# Side-chain substitutions in a minibinder against a DUF2384 protein

The target was a DUF2384 domain-containing protein from Pseudomonadales, possibly a single domain of it, and the binder was an 88-residue minibinder.

Target sequence: MQVLDIPSEFTAALRRHANLYFWDIAEEVGAWNDADRLKVIRLGYPSAFITMLSAELKLPRHELSPILNLSSSSIERRVKDGKRLDAVASERIDRFLQVALLAKEVFEDSQVATKWLITPNHSLGGERPFSLCDTELGAKQVRRVLHAIEWGNAA

Starting binder sequence: SVKIKTKFKNPTVQRLADAAERAANAGSGIALLLTFLDVYGGIGHLEDALEEAEDPDSEESQEHRATIAELIELADIIHEFRKARLAA

A model of the two together, with the target as the first chain:
Amino acid sequence: MQVLDIPSEFTAALRRHANLYFWDIAEEVGAWNDADRLKVIRLGYPSAFITMLSAELKLPRHELSPILNLSSSSIERRVKDGKRLDAVASERIDRFLQVALLAKEVFEDSQVATKWLITPNHSLGGERPFSLCDTELGAKQVRRVLHAIEWGNAA
Amino acid sequence: SVKIKTKFKNPTVQRLADAAERAANAGSGIALLLTFLDVYGGIGHLEDALEEAEDPDSEESQEHRATIAELIELADIIHEFRKARLAA
Repeated sequence: MQVLDIPSEFTAALRRHANLYFWDIAEEVGAWNDADRLKVIRLGYPSAFITMLSAELKLPRHELSPILNLSSSSIERRVKDGKRLDAVASERIDRFLQVALLAKEVFEDSQVATKWLITPNHSLGGERPFSLCDTELGAKQVRRVLHAIEWGNAA
Repeated sequence: SVKIKTKFKNPTVQRLADAAERAANAGSGIALLLTFLDVYGGIGHLEDALEEAEDPDSEESQEHRATIAELIELADIIHEFRKARLAA
């Protein structure tokens, strides 16, 4: 993982601020019924979500390409223009949020969950869990690993 | 009812504050979330502009920093609205 140095004290404060909000947003989305989730996916998540995910995961925006299935230039353009994401990218964000909530539940610690989501995992063929959430099949693999961890803890 | 007491100098920030107040009073969690994300997007956009600025001490860069400070204050206010709503 490449984590860029924080370029200024102001930028560092902004990134810390984003960490305070990410899990609150994820918890709210997780509490929505299916109709509300579908409405937000169809409306499109604001592109600001790219910046928020970057801050929480401590990854440069261009490394979010796997989740968003967008080129680095498309990511930067959408952030610059303030445009809403399309339904496909929004569904991927929503899917990742649900996986992130499951990870938080399993590990009972949001920082442990964040670290796990960005760490290459041998049970996932060396892929990072967040990278696999660009498809439902990949997300299913991530959920299976999380449930296996949960099952072992419950036993 | 909810009332945002802060008067923001930047007109765009004030419009977002008014939208957040309306969303909170309407009980609309989706509208409040989307407004919150718009505020956050504005912070990110202006941060990018500051990082790319040729002269970080220009009047334009100073205005960007002042606007970011207002957006951060608004983000904190909206965050409190969201916390209060979720706790209810």

The site was largely helical. In the starting complex, the binder's second helix laid Ile30, Leu33, Leu34, Phe36, Leu37 and Tyr40 across a mostly nonpolar target surface that included Ile25, Trp32, Val40, Pro46, Phe49 and Met52. The binder's third helix met a more polar stretch formed by target Tyr21, Asp24 and Glu28.

All structures and binding outcomes here were computed, and none was measured. Each step modified the best design so far and was compared with it.

## 1. Ile43→Arg/Glu51→Val

With Ile43→Arg/Glu51→Val, the design ranked worse than the start. Both positions lay in the binder's second helix. Ile43 had only grazed target Leu14, whereas arginine rested against it, and position 51 held no lasting contact in either form. Placing a charge beside a nonpolar residue may have been costly, as may valine's low helix propensity. Neither substitution was kept.

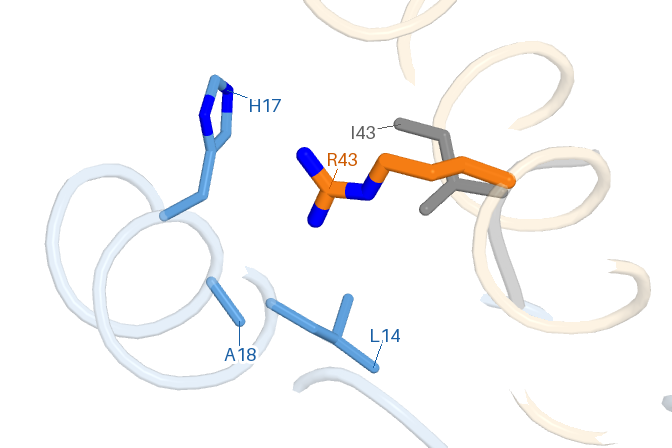
Binder Ile43→Arg near target Leu14, His17 and Ala18, with the old side chain in gray, the new one in orange and target residues in blue. Here and below, any dashes link polar atoms that lie close in one sampled model; some don't hold up in repeat predictions, and the text doesn't count them.

## 2. Ile30→Ser/Leu86→Gly

Ile30→Ser/Leu86→Gly reduced predicted binding and was dropped. Binder Ile30 had lain against target Trp32, Asp36 and Val40, while Leu86, near the end of the binder's third helix, had no consistent partner. The variant could not be placed reliably on the target, so its contacts were unknown. Small, polar serine probably covered the patch poorly, and glycine may have frayed the helix.

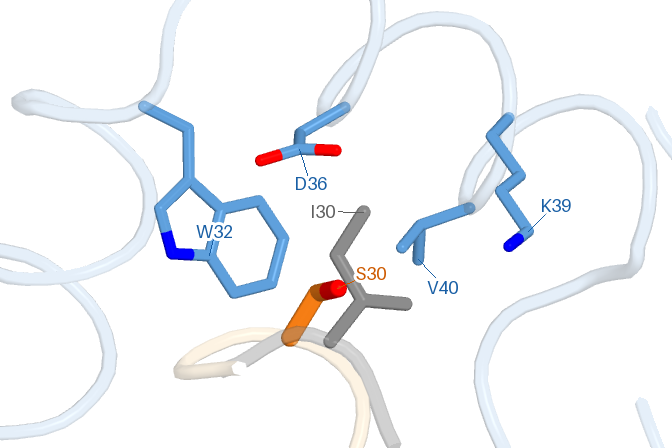
Binder Ile30→Ser with target Trp32, Asp36, Lys39 and Val40.

## 3. Leu37→Gln/Leu86→Ala

The variant carrying Leu37→Gln/Leu86→Ala ranked far worse, leaving the start in place. Binder Leu37 had sat among target Pro46, Phe49 and Met52, and the new complex was too uncertain to interpret. Burying glutamine's amide without hydrogen-bond partners would be expensive, which made position 37 the likelier cause, although the two substitutions were not separated.

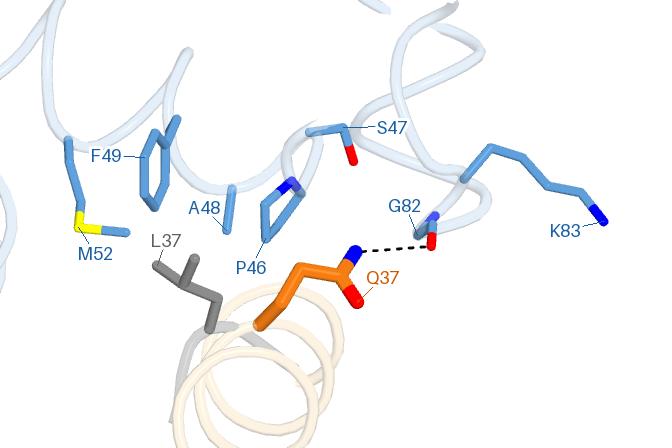
Binder Leu37→Gln and nearby target residues, including Pro46, Ala48, Phe49 and Met52.

## 4. Ile30→Met/Asp76→Ser

Predicted binding was essentially unchanged by Ile30→Met/Asp76→Ser, and the pair was not adopted. Methionine, nonpolar and flexible, preserved the contacts with target Trp32, Asp36 and Val40 and also reached Lys39. In the third helix, serine gave up the hydrogen bond from binder Asp76 to target Tyr21. Elsewhere, binder Asp38 gained a salt bridge to target Arg84, and binder Tyr40 lost contact with target Thr51. Gains and losses may have cancelled, or each may have mattered little.

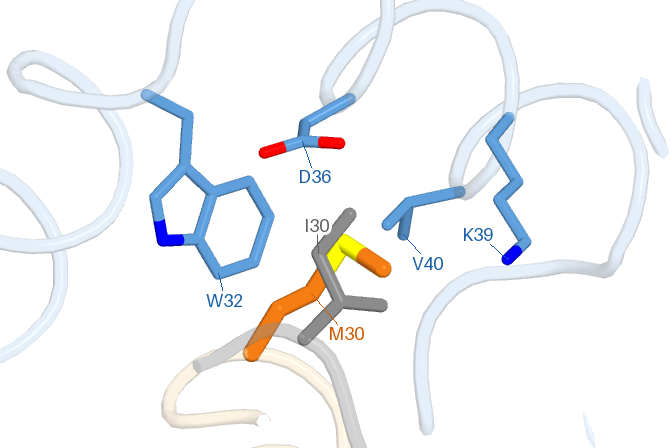
Binder Ile30→Met beside target Trp32, Asp36, Lys39 and Val40.

## 5. Tyr40→Met/His79→Phe

Tyr40→Met/His79→Phe made the design less likely to bind, by the model, and was set aside. Binder Tyr40 had covered target Thr51 and Met52, but methionine merely brushed target Leu14 and Ala48. In the third helix, phenylalanine retained histidine's contacts with target Tyr21 and Asp24. New contacts elsewhere, including binder Leu34 against target Arg84, did not compensate. Losing tyrosine's broad ring was a plausible cause, though phenylalanine may also have suited the acidic neighbour less well than histidine.

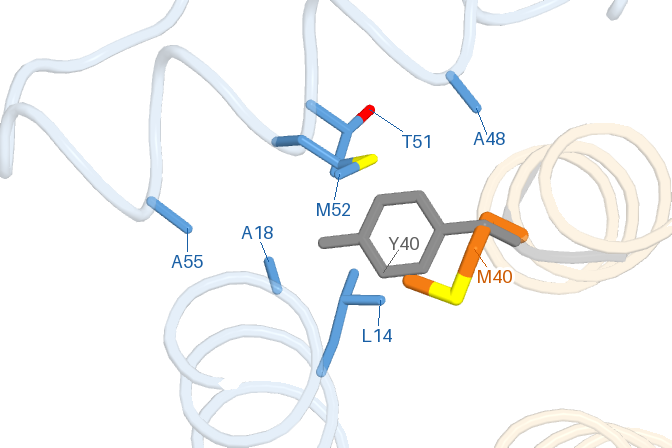
Binder Tyr40→Met among target residues including Leu14, Ala48, Thr51 and Met52.

## 6. Ile30→Tyr/Leu34→Trp

The Ile30→Tyr/Leu34→Trp variant was inferior by the score and was not kept. These binder positions lay one helical turn apart, with isoleucine against target Trp32, Asp36 and Val40 and leucine against target Pro46. No dependable binding arrangement emerged afterwards. Two large rings so close together may have crowded the interface, but the result did not show how either would fare alone.

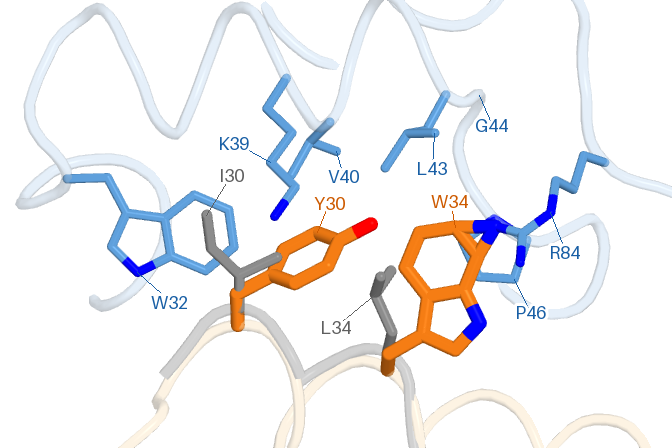
Binder Ile30→Tyr/Leu34→Trp with target residues including Trp32, Val40, Pro46 and Arg84.

## 7. Leu34→Tyr

Leu34→Tyr alone improved predicted binding and gave a new best design so far. Leucine had engaged only target Pro46. Tyrosine kept that contact, extended to target Val40 and Arg84, and hydrogen-bonded to the backbone of target Gly44. A loop often leaves backbone groups available, so a ring tipped with a hydroxyl probably suited this spot by supplying both packing and a polar anchor. Elsewhere, binder Ile30 reached target Lys39, binder Tyr40 met target Tyr21, and binder His45 bonded to the backbone of target Val79.

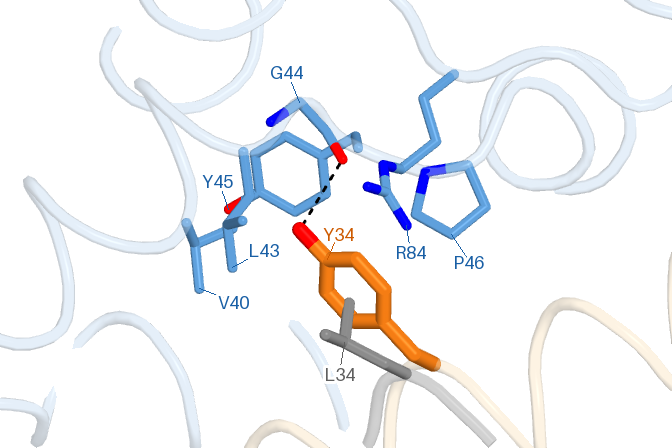
Binder Leu34→Tyr with target Val40, Leu43, Gly44, Tyr45, Pro46 and Arg84.

## 8. Gly41→Phe

Added to the Tyr34 design, Gly41→Phe ranked worse, so glycine stayed. Gly41, in the binder's second helix, had made only glancing contact with target Ala48. Phenylalanine reached target Gly82, but the binder shifted and its His45 lost a backbone hydrogen bond to target Val79 and packing against Lys80. The absence of a side chain apparently let the helix approach closely.

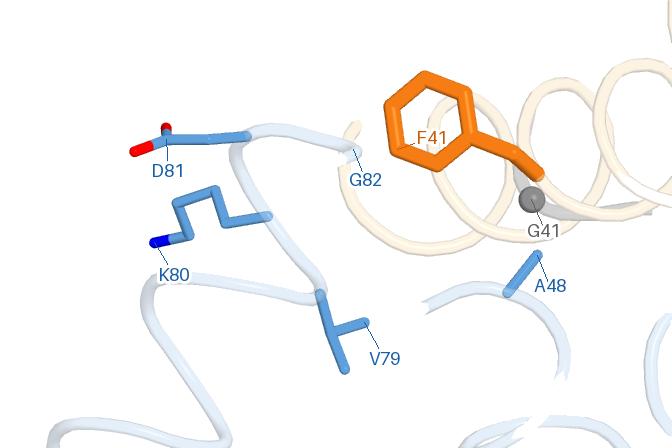
Binder Gly41→Phe near target Ala48 and Val79 through Gly82.

## 9. Asp76→Glu/Arg82→Phe

With Asp76→Glu/Arg82→Phe, the design ranked far better, and both third-helix substitutions were carried forward. Binder Asp76 had hydrogen-bonded to target His17 and Tyr21; the longer glutamate kept only the bond to Tyr21 but also leaned against that residue. Binder Arg82 had touched target Ile25, bonded to the backbone of Asp24 and formed a salt bridge with Glu28. Phenylalanine instead lay against target Ile25 and Glu28. Binder Leu33 also gained target Tyr45, and binder Leu86 moved from target Glu28 to Asp24 and Glu27.

Exposed salt bridges often contribute little because water competes for the charges, so covering target Ile25 with a ring may have been the better trade. Neither substitution was tested alone, however.

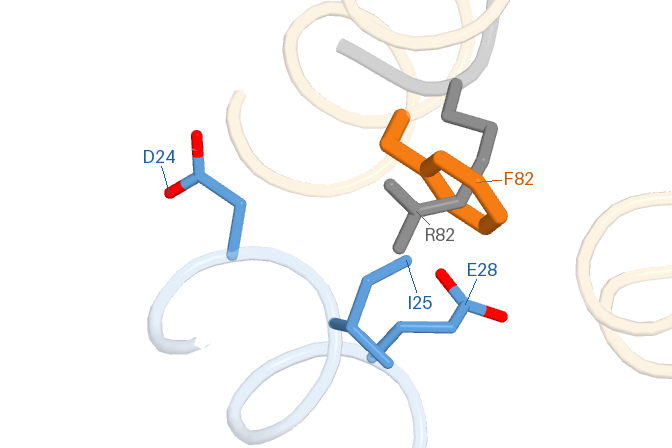
Binder Arg82→Phe beside target Asp24, Ile25 and Glu28.

## 10. Leu37→Ser

Predicted binding was reduced by Leu37→Ser, and leucine was retained. It had spanned target Pro46, Ala48 and Phe49, whereas serine reached only Pro46. Binder Leu33 exchanged target Tyr45 for Phe49, and binder Tyr34 lost target Val40. This single substitution suggested that the pocket needed nonpolar bulk, in agreement with the glutamine variant of step 3.

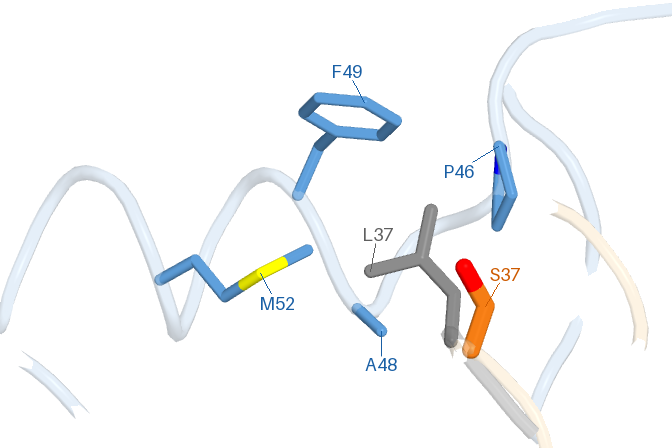
Binder Leu37→Ser with target Pro46, Ala48, Phe49 and Met52.

## 11. Gly41→Leu/Arg65→His

By the model, Gly41→Leu/Arg65→His left the design far less likely to bind, and both were discarded. Leucine pressed against target Ala48 and Gly82. In the binder's third helix, His65 skimmed target Ile6, Pro7 and Phe10, where arginine had held no lasting contact. Binder Tyr40 lost target Ala18, and binder Leu86 lost target Asp24. As in step 8, bulk at position 41 may have acted as a wedge, although histidine could have shared responsibility.

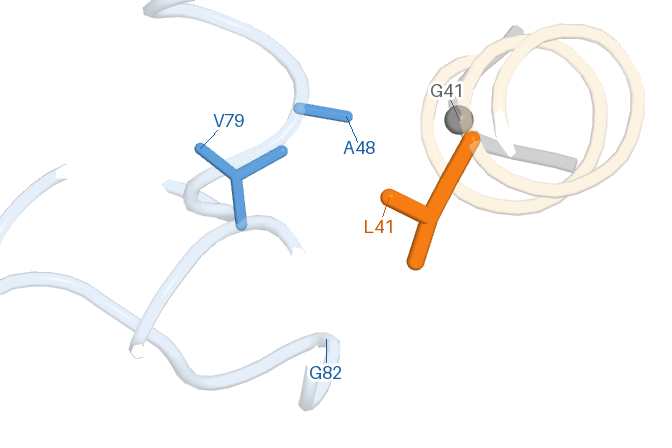
Binder Gly41→Leu near target Ala48, Val79 and Gly82.

## 12. Tyr34→Leu/Glu51→Arg

Tyr34→Leu/Glu51→Arg ranked worse and was not carried forward. Leucine again touched only target Pro46, giving up Val40, Arg84 and the hydrogen bond to Gly44. Binder Glu51 had by now formed a salt bridge with target Arg15, and the like-charged arginine found no regular partner. The outcome agreed with step 7, but the charge reversal may also have contributed.

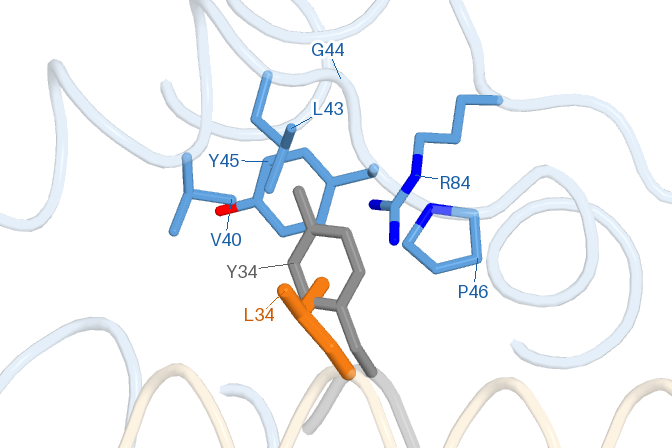
Binder Tyr34→Leu with target Val40, Leu43 through Pro46, and Arg84.

## 13. Asp57→Lys/Ile72→Phe

After Asp57→Lys/Ile72→Phe, the design ranked about the same, and the best design so far stood. Binder position 57, in a loop, did not engage the target with either charge. In the third helix, Phe72 met target Leu14 just as isoleucine had. Binder Tyr34 gained target Leu43, while binder Tyr40 lost target Ala18. The larger nonpolar side chain seemed to do much the same job as the smaller.

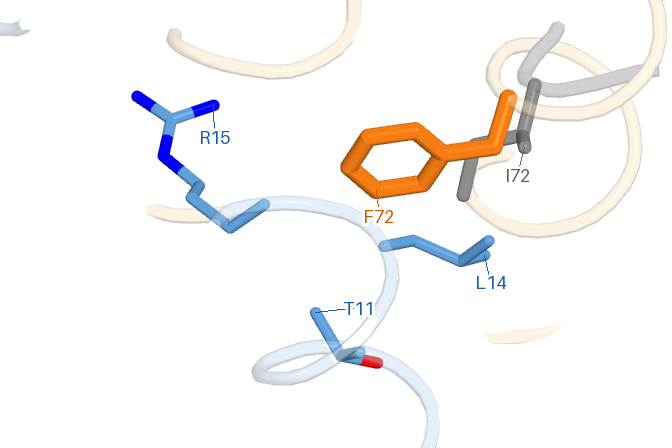
Binder Ile72→Phe beside target Thr11, Leu14 and Arg15.

## 14. His45→Arg/Glu76→Asp

His45→Arg/Glu76→Asp was superior by the score and became the best design so far. His45, in the binder's second helix, had rested against target Lys80 and hydrogen-bonded to the backbones of Val79 and Lys80. Arginine kept only the packing. The restored binder Asp76 maintained the hydrogen bond to target Tyr21 without glutamate's packing, and binder Phe36 lost target Met52. These contact changes did not explain the improvement, and neither substitution could be credited alone.

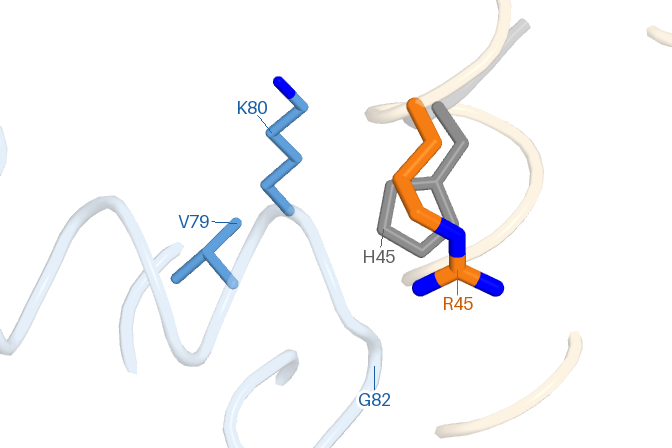
Binder His45→Arg near target Val79, Lys80 and Gly82.

## 15. Leu37→Phe/Ala69→Arg

Leu37→Phe/Ala69→Arg left predicted binding about where it was and was not adopted. Phenylalanine retained leucine's contacts with target Pro46, Ala48, Phe49 and Met52 and added Ile25. In the binder's third helix, Arg69 reached target Phe10, which alanine had not, and Arg65 joined it there. Binder Phe36 regained target Met52, but binder Arg45 lost target Lys80. The pocket appeared to tolerate a larger nonpolar residue, though the extra contacts brought no net advantage.

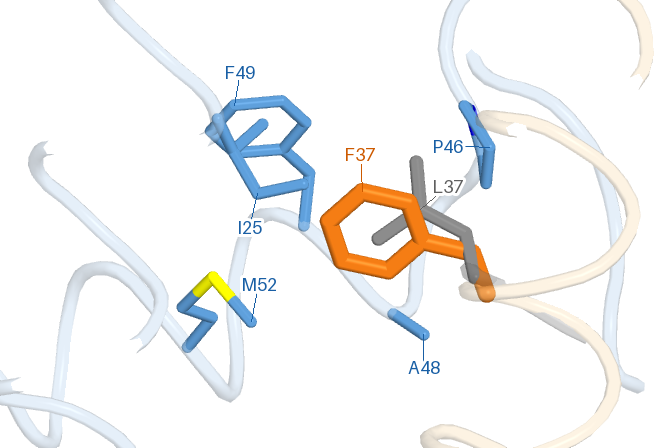
Binder Leu37→Phe among target Ile25, Pro46, Ala48, Phe49 and Met52.

## 16. Glu47→Asn/Gln62→Met

The Glu47→Asn/Gln62→Met variant was about as likely to bind, by the model, and was not kept. In the binder's second helix, Glu47 had touched target Thr11, whereas asparagine touched target Leu14. Binder Glu51 gained a hydrogen bond to target Thr11, and position 62 in the third helix remained unengaged. One peripheral arrangement had apparently replaced another of similar worth.

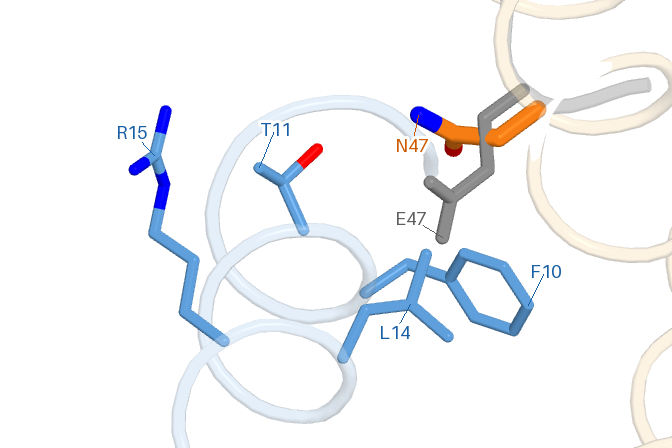
Binder Glu47→Asn with target Phe10, Thr11, Leu14 and Arg15.

## The final design

The overall best design came from step 14 and ranked far better than the start. It carried Leu34→Tyr/His45→Arg/Arg82→Phe, with position 76 back at its original aspartate, and its interface was predicted with confidence.

Final binder sequence: SVKIKTKFKNPTVQRLADAAERAANAGSGIALLYTFLDVYGGIGRLEDALEEAEDPDSEESQEHRATIAELIELADIIHEFFKARLAA

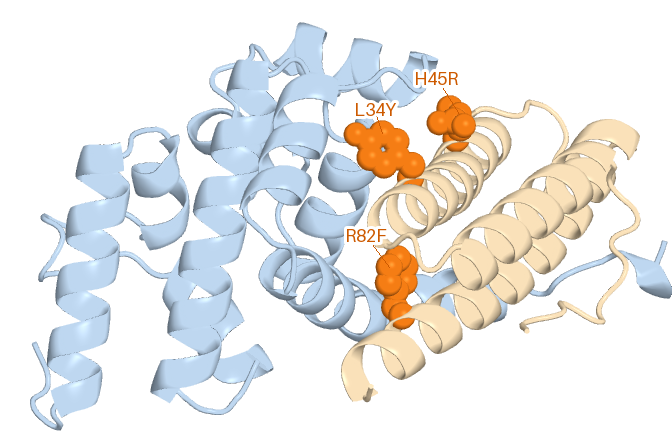
The whole final complex, with the target in pale blue, the binder in pale orange and side chains that differ from the start as orange spheres.

## What this target wants from a binder

The predictions favored a nonpolar face on the binder's second helix. Position 37 suited leucine, or apparently phenylalanine, against target Pro46, Ala48, Phe49 and Met52. Position 34 suited tyrosine, which combined packing with a hydrogen bond to the backbone of target Gly44. Paired substitutions suggested, less firmly, isoleucine or methionine at binder position 30 and tyrosine at 40. Binder Leu33 and Phe36 completed this face but were never varied.

On the third helix, the best-ranked combination placed Phe82 against target Ile25 and Glu28, Asp76 at target Tyr21, and His79 at target Leu20, Tyr21 and Asp24. It also had binder Arg45 beside target Lys80, for unclear reasons. Salt bridges from binder Asp48 to target Arg61 and from binder Arg85 to target Glu28 were present at both start and finish, though their value went untested.

The predictions disfavored bulky replacements for binder Gly41 and polar residues at position 37. With less certainty, they also argued against serine at position 30 and against large rings at 30 and 34 together.